Fitting a helical minibinder to a phosphatase-like domain

How do you grip a surface where greasy side chains and bare glycine backbone lie beside charged and polar groups? A binder has to cover the former without stranding the latter away from water. That is the problem at this site on a beta-lactamase hydrolase-like protein phosphatase-like domain-containing protein from Pseudomonadota. All structures here are computed, as is every verdict on binding; nothing was measured.

Target: MQNILYLCILITIIPYERRSMQLYWLSDNIGVCDQISPEDVLELSSCGVKSIICNRPDRESGPDQPDADSIGQASKKLGIEFAFHPVESNFQTEQDASEMAKYLCKLPKPIIAYCRSGGRSTALIGLAEQLQFINLQELE

Starting 63-residue binder: QSVEELADELIEPLRRILEDEYELFLKKNPGKSAVAFKEVTEKFLKLIRKQSIERIAKAREEQ

Each mutant is compared with the parent sequence, the best design so far. Mutated residues belong to the binder, and the residues they touch belong to the target.

1. Problem: Would you expect Glu21Asp+Phe44His to destabilise the complex? Glu21 forms a salt bridge with target Arg120, while Phe44 lies against Leu26, Thr122, Ile125, Gly126, Glu129 and Leu136. Solution: Yes, it is likely destabilised. The binder shifts and the shorter Asp21 loses the bridge. His44 hydrogen-bonds to Glu129 but covers less of the greasy patch. Either loss could be responsible.

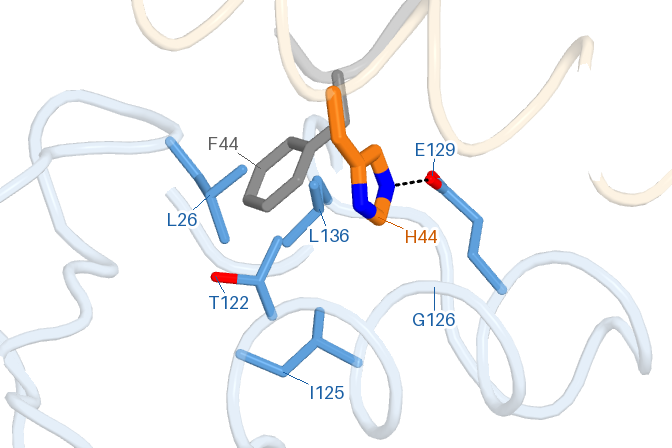
Phe44His near target Leu26, Ile125 and Glu129, old binder overlaid on the new pose, with the old side chain gray, the new orange and target residues blue. Here and below, any dashes link polar atoms that lie close in one sampled model; the discussion ignores those that don't recur across predictions.

2. Problem: What is the impact of Phe25Met on binding strength? Phe25, in the first helix, rests on target Asn90 and Phe91. Solution: Predicted binding strength increases greatly, and this becomes the parent sequence. Met25 keeps only the Asn90 contact, so contacts alone do not explain the gain. Perhaps a flexible chain suits this loop better than a rigid ring.

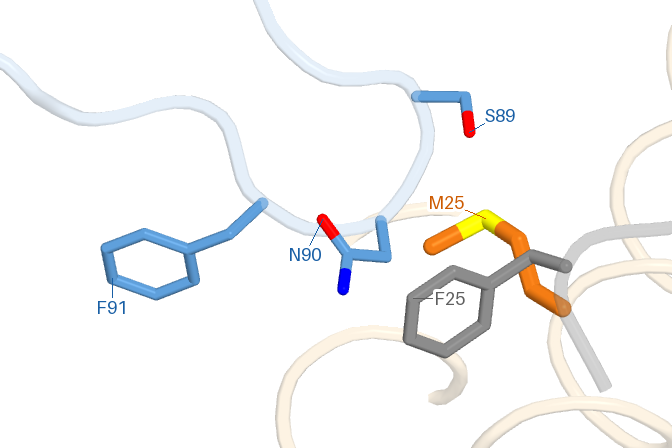
Phe25Met beside target Ser89, Asn90 and Phe91.

3. Problem: If we introduce Glu21Trp, should the binder improve? In the parent sequence, Glu21 now pairs with target Arg116. Solution: No, expect a decline. Trp21 touches Ser89, Gly119, Arg120 and Ala123, but the salt bridge goes and the binder moves. Bulk seems a poor substitute for charge beside these arginines.

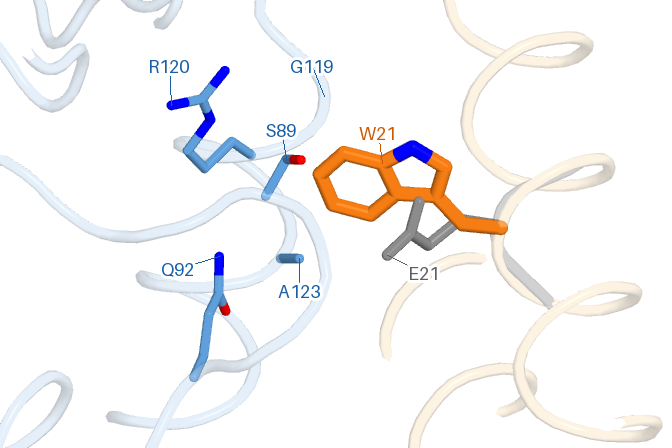
Glu21Trp near target Ser89, Gly119 and Arg120, old binder overlaid on the new pose.

4. Problem: Would Lys28Arg+Gln51Ser destabilise the complex? Lys28 grazes target Ser89, and Gln51 hydrogen-bonds to Gln137. Solution: Yes, lower stability is predicted. Arg28 remains peripheral, while Ser51 only brushes Leu26 and Gln137. Lost reach at position 51 is a plausible cause, though the mutations are not separated.

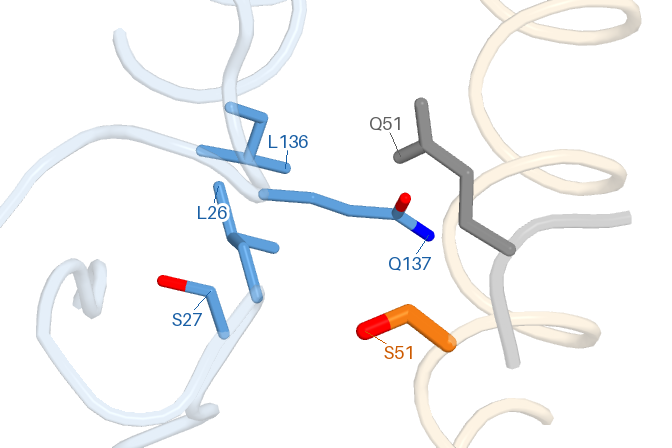
Gln51Ser near target Leu26, Leu136 and Gln137.

5. Problem: How does Leu18Arg+Val40Ala affect binding strength? Leu18 sits on target Gly119 and Thr122; Val40 meets Gly126 and Leu127, with a backbone hydrogen bond to Gln130. Solution: Predicted strength falls sharply, and the binder cannot be placed reliably. Burying a charge and shrinking a hydrophobic side chain could both hurt.

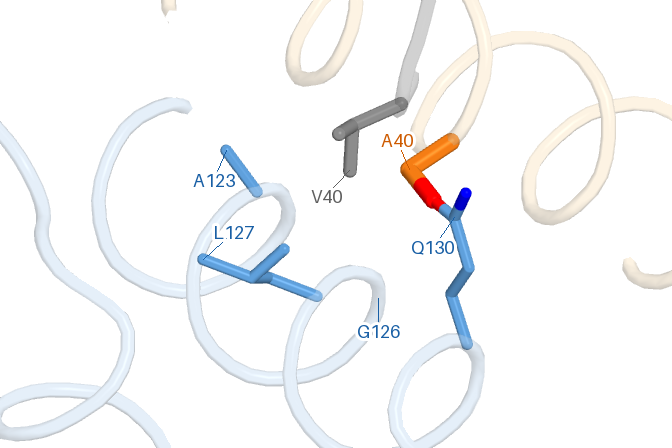
Val40Ala near target Gly126, Leu127 and Gln130.

6. Problem: Should Phe44Trp+Leu47Asn improve the binder? Phe44 covers the patch around target Leu26 and Ile125, and Leu47 leans on Glu129. Solution: No, expect a steep decline. No trustworthy binding geometry emerges. Tryptophan may be too large here, or asparagine may weaken the helix and its packing.

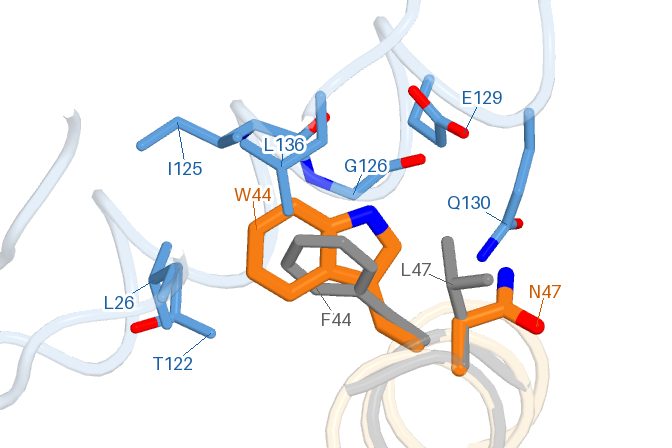
Phe44Trp+Leu47Asn overlaid on the earlier pose, near target Leu26, Ile125 and Glu129.

7. Problem: Would you expect Phe44Tyr+Gln51Met to destabilise the complex? Phe44's patch borders target Glu129, and Gln51 bonds to Gln137. Solution: Yes, it is likely destabilised. Tyr44 keeps the ring's contacts and hydrogen-bonds to Glu129, while Met51 moves to Trp25, Ser27 and Asp28. The binder shifts, pulling its Pro13 and Ile17 off target Tyr24, which may outweigh the new bond.

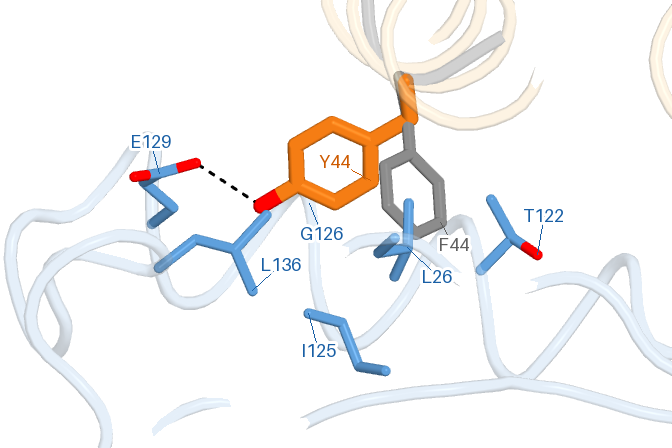
Phe44Tyr near target Leu26, Ile125 and Glu129, old binder overlaid on the new pose.

8. Problem: What does Arg55Asn do to binding strength? Arg55, late in the second helix, only skims target Trp25 through Asp28. Solution: Predicted strength decreases greatly. Asn55 touches Ile9 in a shifted complex. Such light original contacts hardly explain this, but a positive charge near Asp28 may help position the binder.

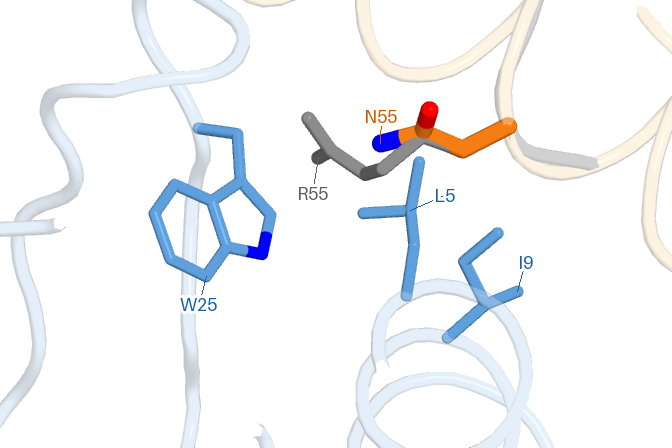
Arg55Asn near target Leu5, Ile9 and Trp25, old binder overlaid on the new pose.

9. Problem: Should we expect improvement from Ile17Ala+Leu18Ile? Ile17 contacts target Tyr24 and Ser117, and Leu18 contacts Gly119 and Thr122. Solution: No, a decline is predicted. Ile18 keeps both partners, but Ala17 loses Tyr24 and the binder shifts. The smaller side chain is the likelier, though unproven, cause.

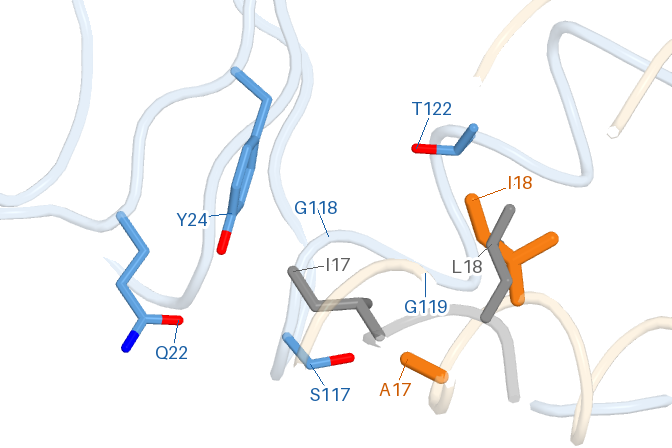
Ile17Ala+Leu18Ile near target Tyr24, Ser117, Gly119 and Thr122.

10. Problem: Would Leu18His destabilise the complex? Leu18 lies against Gly119 and Thr122, at the start of a target helix. Solution: Yes, probably severely. His18 finds no lasting contact. This lone mutation suggests that the shallow surface prefers an aliphatic side chain to a polar ring.

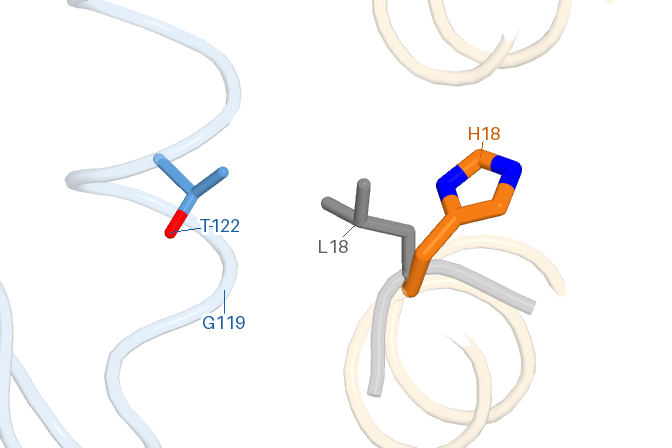
Leu18His beside target Gly119 and Thr122.

11. Problem: What is the impact of Asn29Asp+Phe44His? Asn29, in the binder's loop, brushes target Asn90, while Phe44 occupies the greasy patch. Solution: Predicted binding strength drops greatly. Asp29 disengages and the binder shifts. His44 again bonds to Glu129 but loses Thr122 and Leu136, apparently a poor exchange, although Asp29 may share the blame.

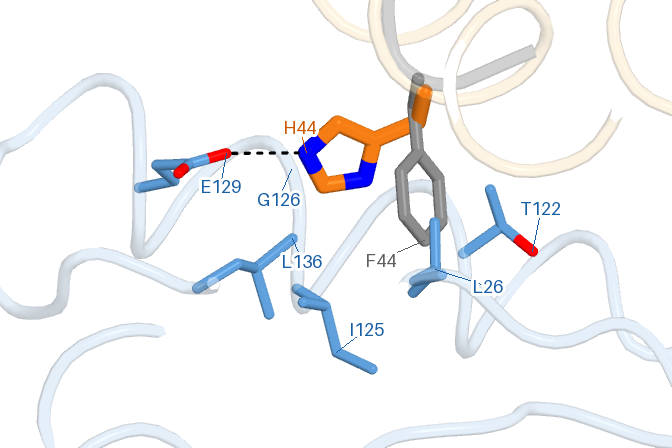
Phe44His near target Thr122, Glu129 and Leu136, old binder overlaid on the new pose.

12. Problem: If we introduce Val40Ile+Gln51Met, should the binder improve? Val40 meets target Gly126, Leu127 and Gln130, and Gln51 bonds to Gln137. Solution: Yes, improvement is expected, and this becomes the parent sequence. Ile40 rests on Leu127 and Gln130, while Met51 reaches Ser27, Leu136 and Gln137. Extra hydrophobic coverage may explain it. Met51 also appeared in the weaker mutant 7, so neither mutation earns sole credit.

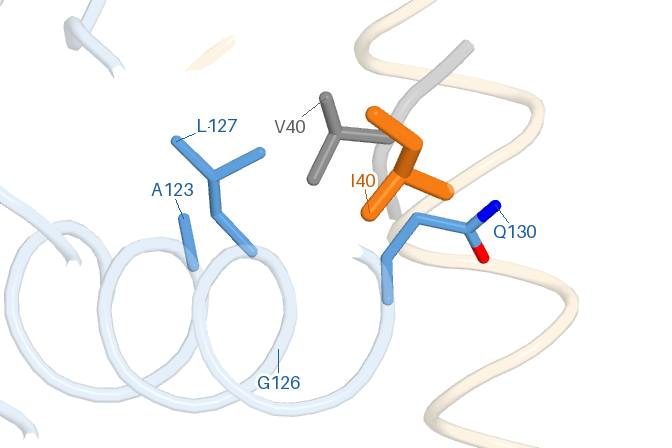
Val40Ile near target Gly126, Leu127 and Gln130.

13. Problem: Would Ile17Val+Glu21His destabilise the complex? Ile17 spans target Tyr24 and Ser117 through Gly119; Glu21 now hydrogen-bonds to Ser89 and lies against Arg120. Solution: Yes, a large destabilisation is predicted. Val17 retains only Gly119, and His21 bonds to Gln92 instead. Reduced packing and lost negative charge could each contribute.

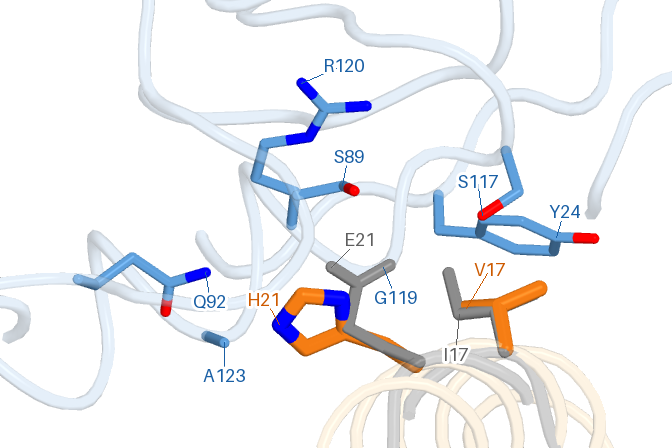
Ile17Val+Glu21His near target Tyr24, Ser89, Gln92, Gly119 and Arg120.

14. Problem: How does Leu18Pro+Phe44Leu affect binding strength? Leu18 now touches target Thr122 and Ala123, and Phe44 still covers its patch. Solution: Predicted strength falls steeply, with no dependable model of the complex. Proline probably disrupts the first helix, and leucine may underfill the space the ring occupied.

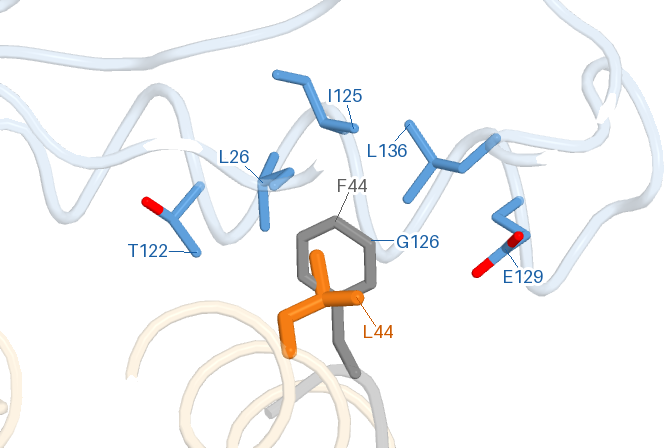
Phe44Leu near target Leu26, Ile125 and Leu136.

15. Problem: Should Gln1Pro+Glu62Ala improve the binder? Both residues lie at the chain's ends, without persistent target contacts. Solution: No, expect no meaningful change, so the parent sequence stays. Neither replacement engages the target, which probably explains the tolerance.

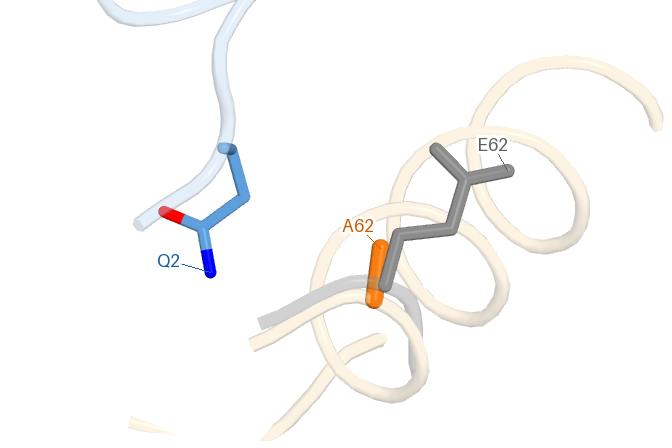
Glu62Ala with target Gln2.

16. Problem: Would you expect Leu47Lys to destabilise the complex? Leu47 lies against target Glu129 and Gln137. Solution: No, stability likely stays about the same, and the mutation is not kept. Lys47 forms a salt bridge with Glu129 and a hydrogen bond to Asn135. These may merely repay the cost of taking the charged groups partly out of water.

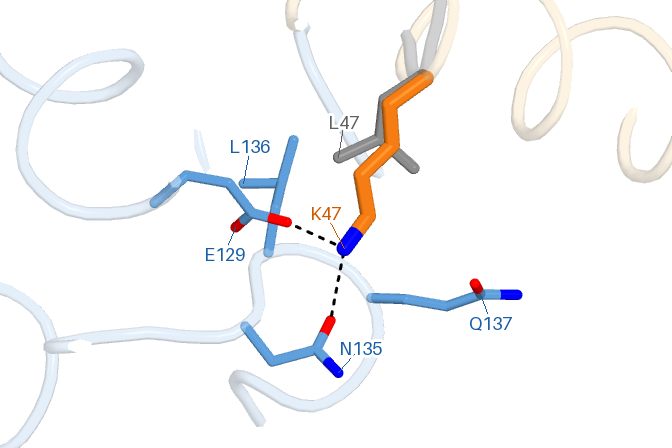
Leu47Lys near target Glu129, Asn135 and Gln137.

17. Problem: What is the impact of Glu62Ala alone? Glu62 has no regular partner on the target. Solution: Predicted binding strength is essentially unaffected, and the parent sequence stands. Ala62 also stays clear, consistent with a position outside the interface.

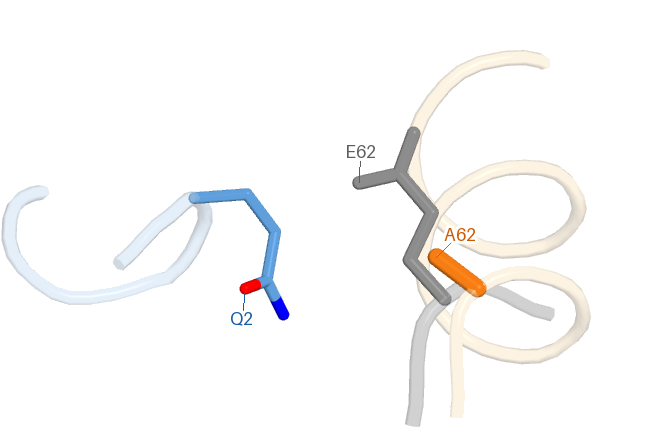
Glu62Ala shown with target Gln2.

18. Problem: If we introduce Phe37Glu, should the binder improve? Phe37, early in the second helix, touches target Ala123. Solution: No, expect little change, and the mutation is not adopted. Glu37 contacts Phe91 instead, suggesting that this ring, despite its size, contributes little.

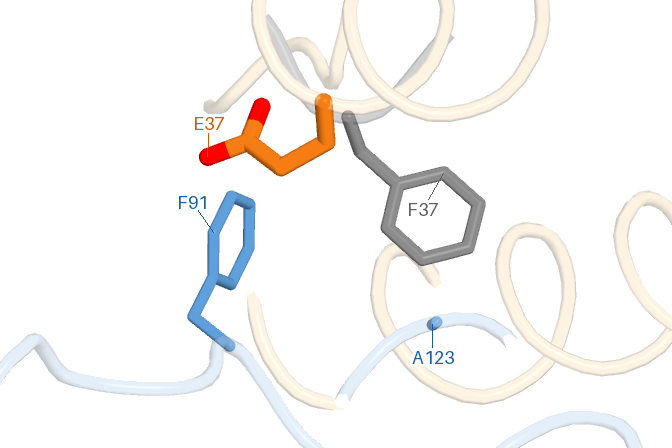
Phe37Glu near target Phe91 and Ala123.

The best design is mutant 12, carrying Phe25Met+Val40Ile+Gln51Met. It is predicted to bind far better than the start, with a confidently modelled interface.

Final binder: QSVEELADELIEPLRRILEDEYELMLKKNPGKSAVAFKEITEKFLKLIRKMSIERIAKAREEQ

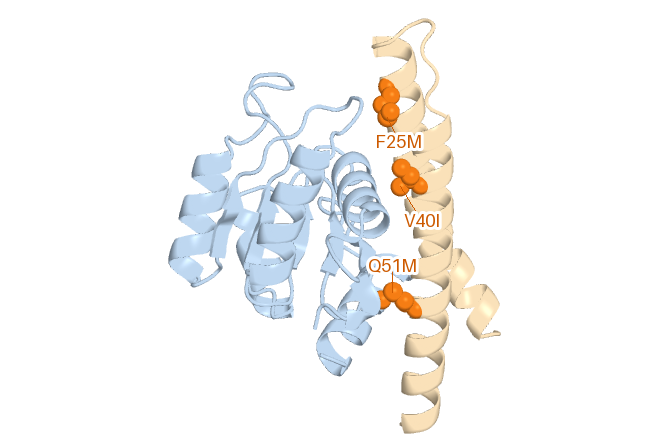
The final complex, target pale blue and binder pale orange, with side chains that differ from the start as orange spheres.

What does this target want? The predictions favor a hydrophobic centre: binder Phe44 on the patch around target Leu26 and Ile125, Leu18 on Thr122 and Ala123, and Ile17 reaching Tyr24. Every mutant altering these positions fares worse, though only Leu18His does so in isolation. Around that centre, they favor flexible Met25 against the target's Asn90 and Phe91, and Ile40 together with Met51 near its Leu127 and Leu136.

They also favor two charges on the binder: Glu21 beside target Ser89 and Arg120, and Arg55, which forms a salt bridge with target Asp28 in the final model. Binder positions 1, 37, 47 and 62 tolerate some substitutions. The predictions argue against polar residues or proline at 18, shortening 17, removing either charge, and trading central packing for a new hydrogen bond.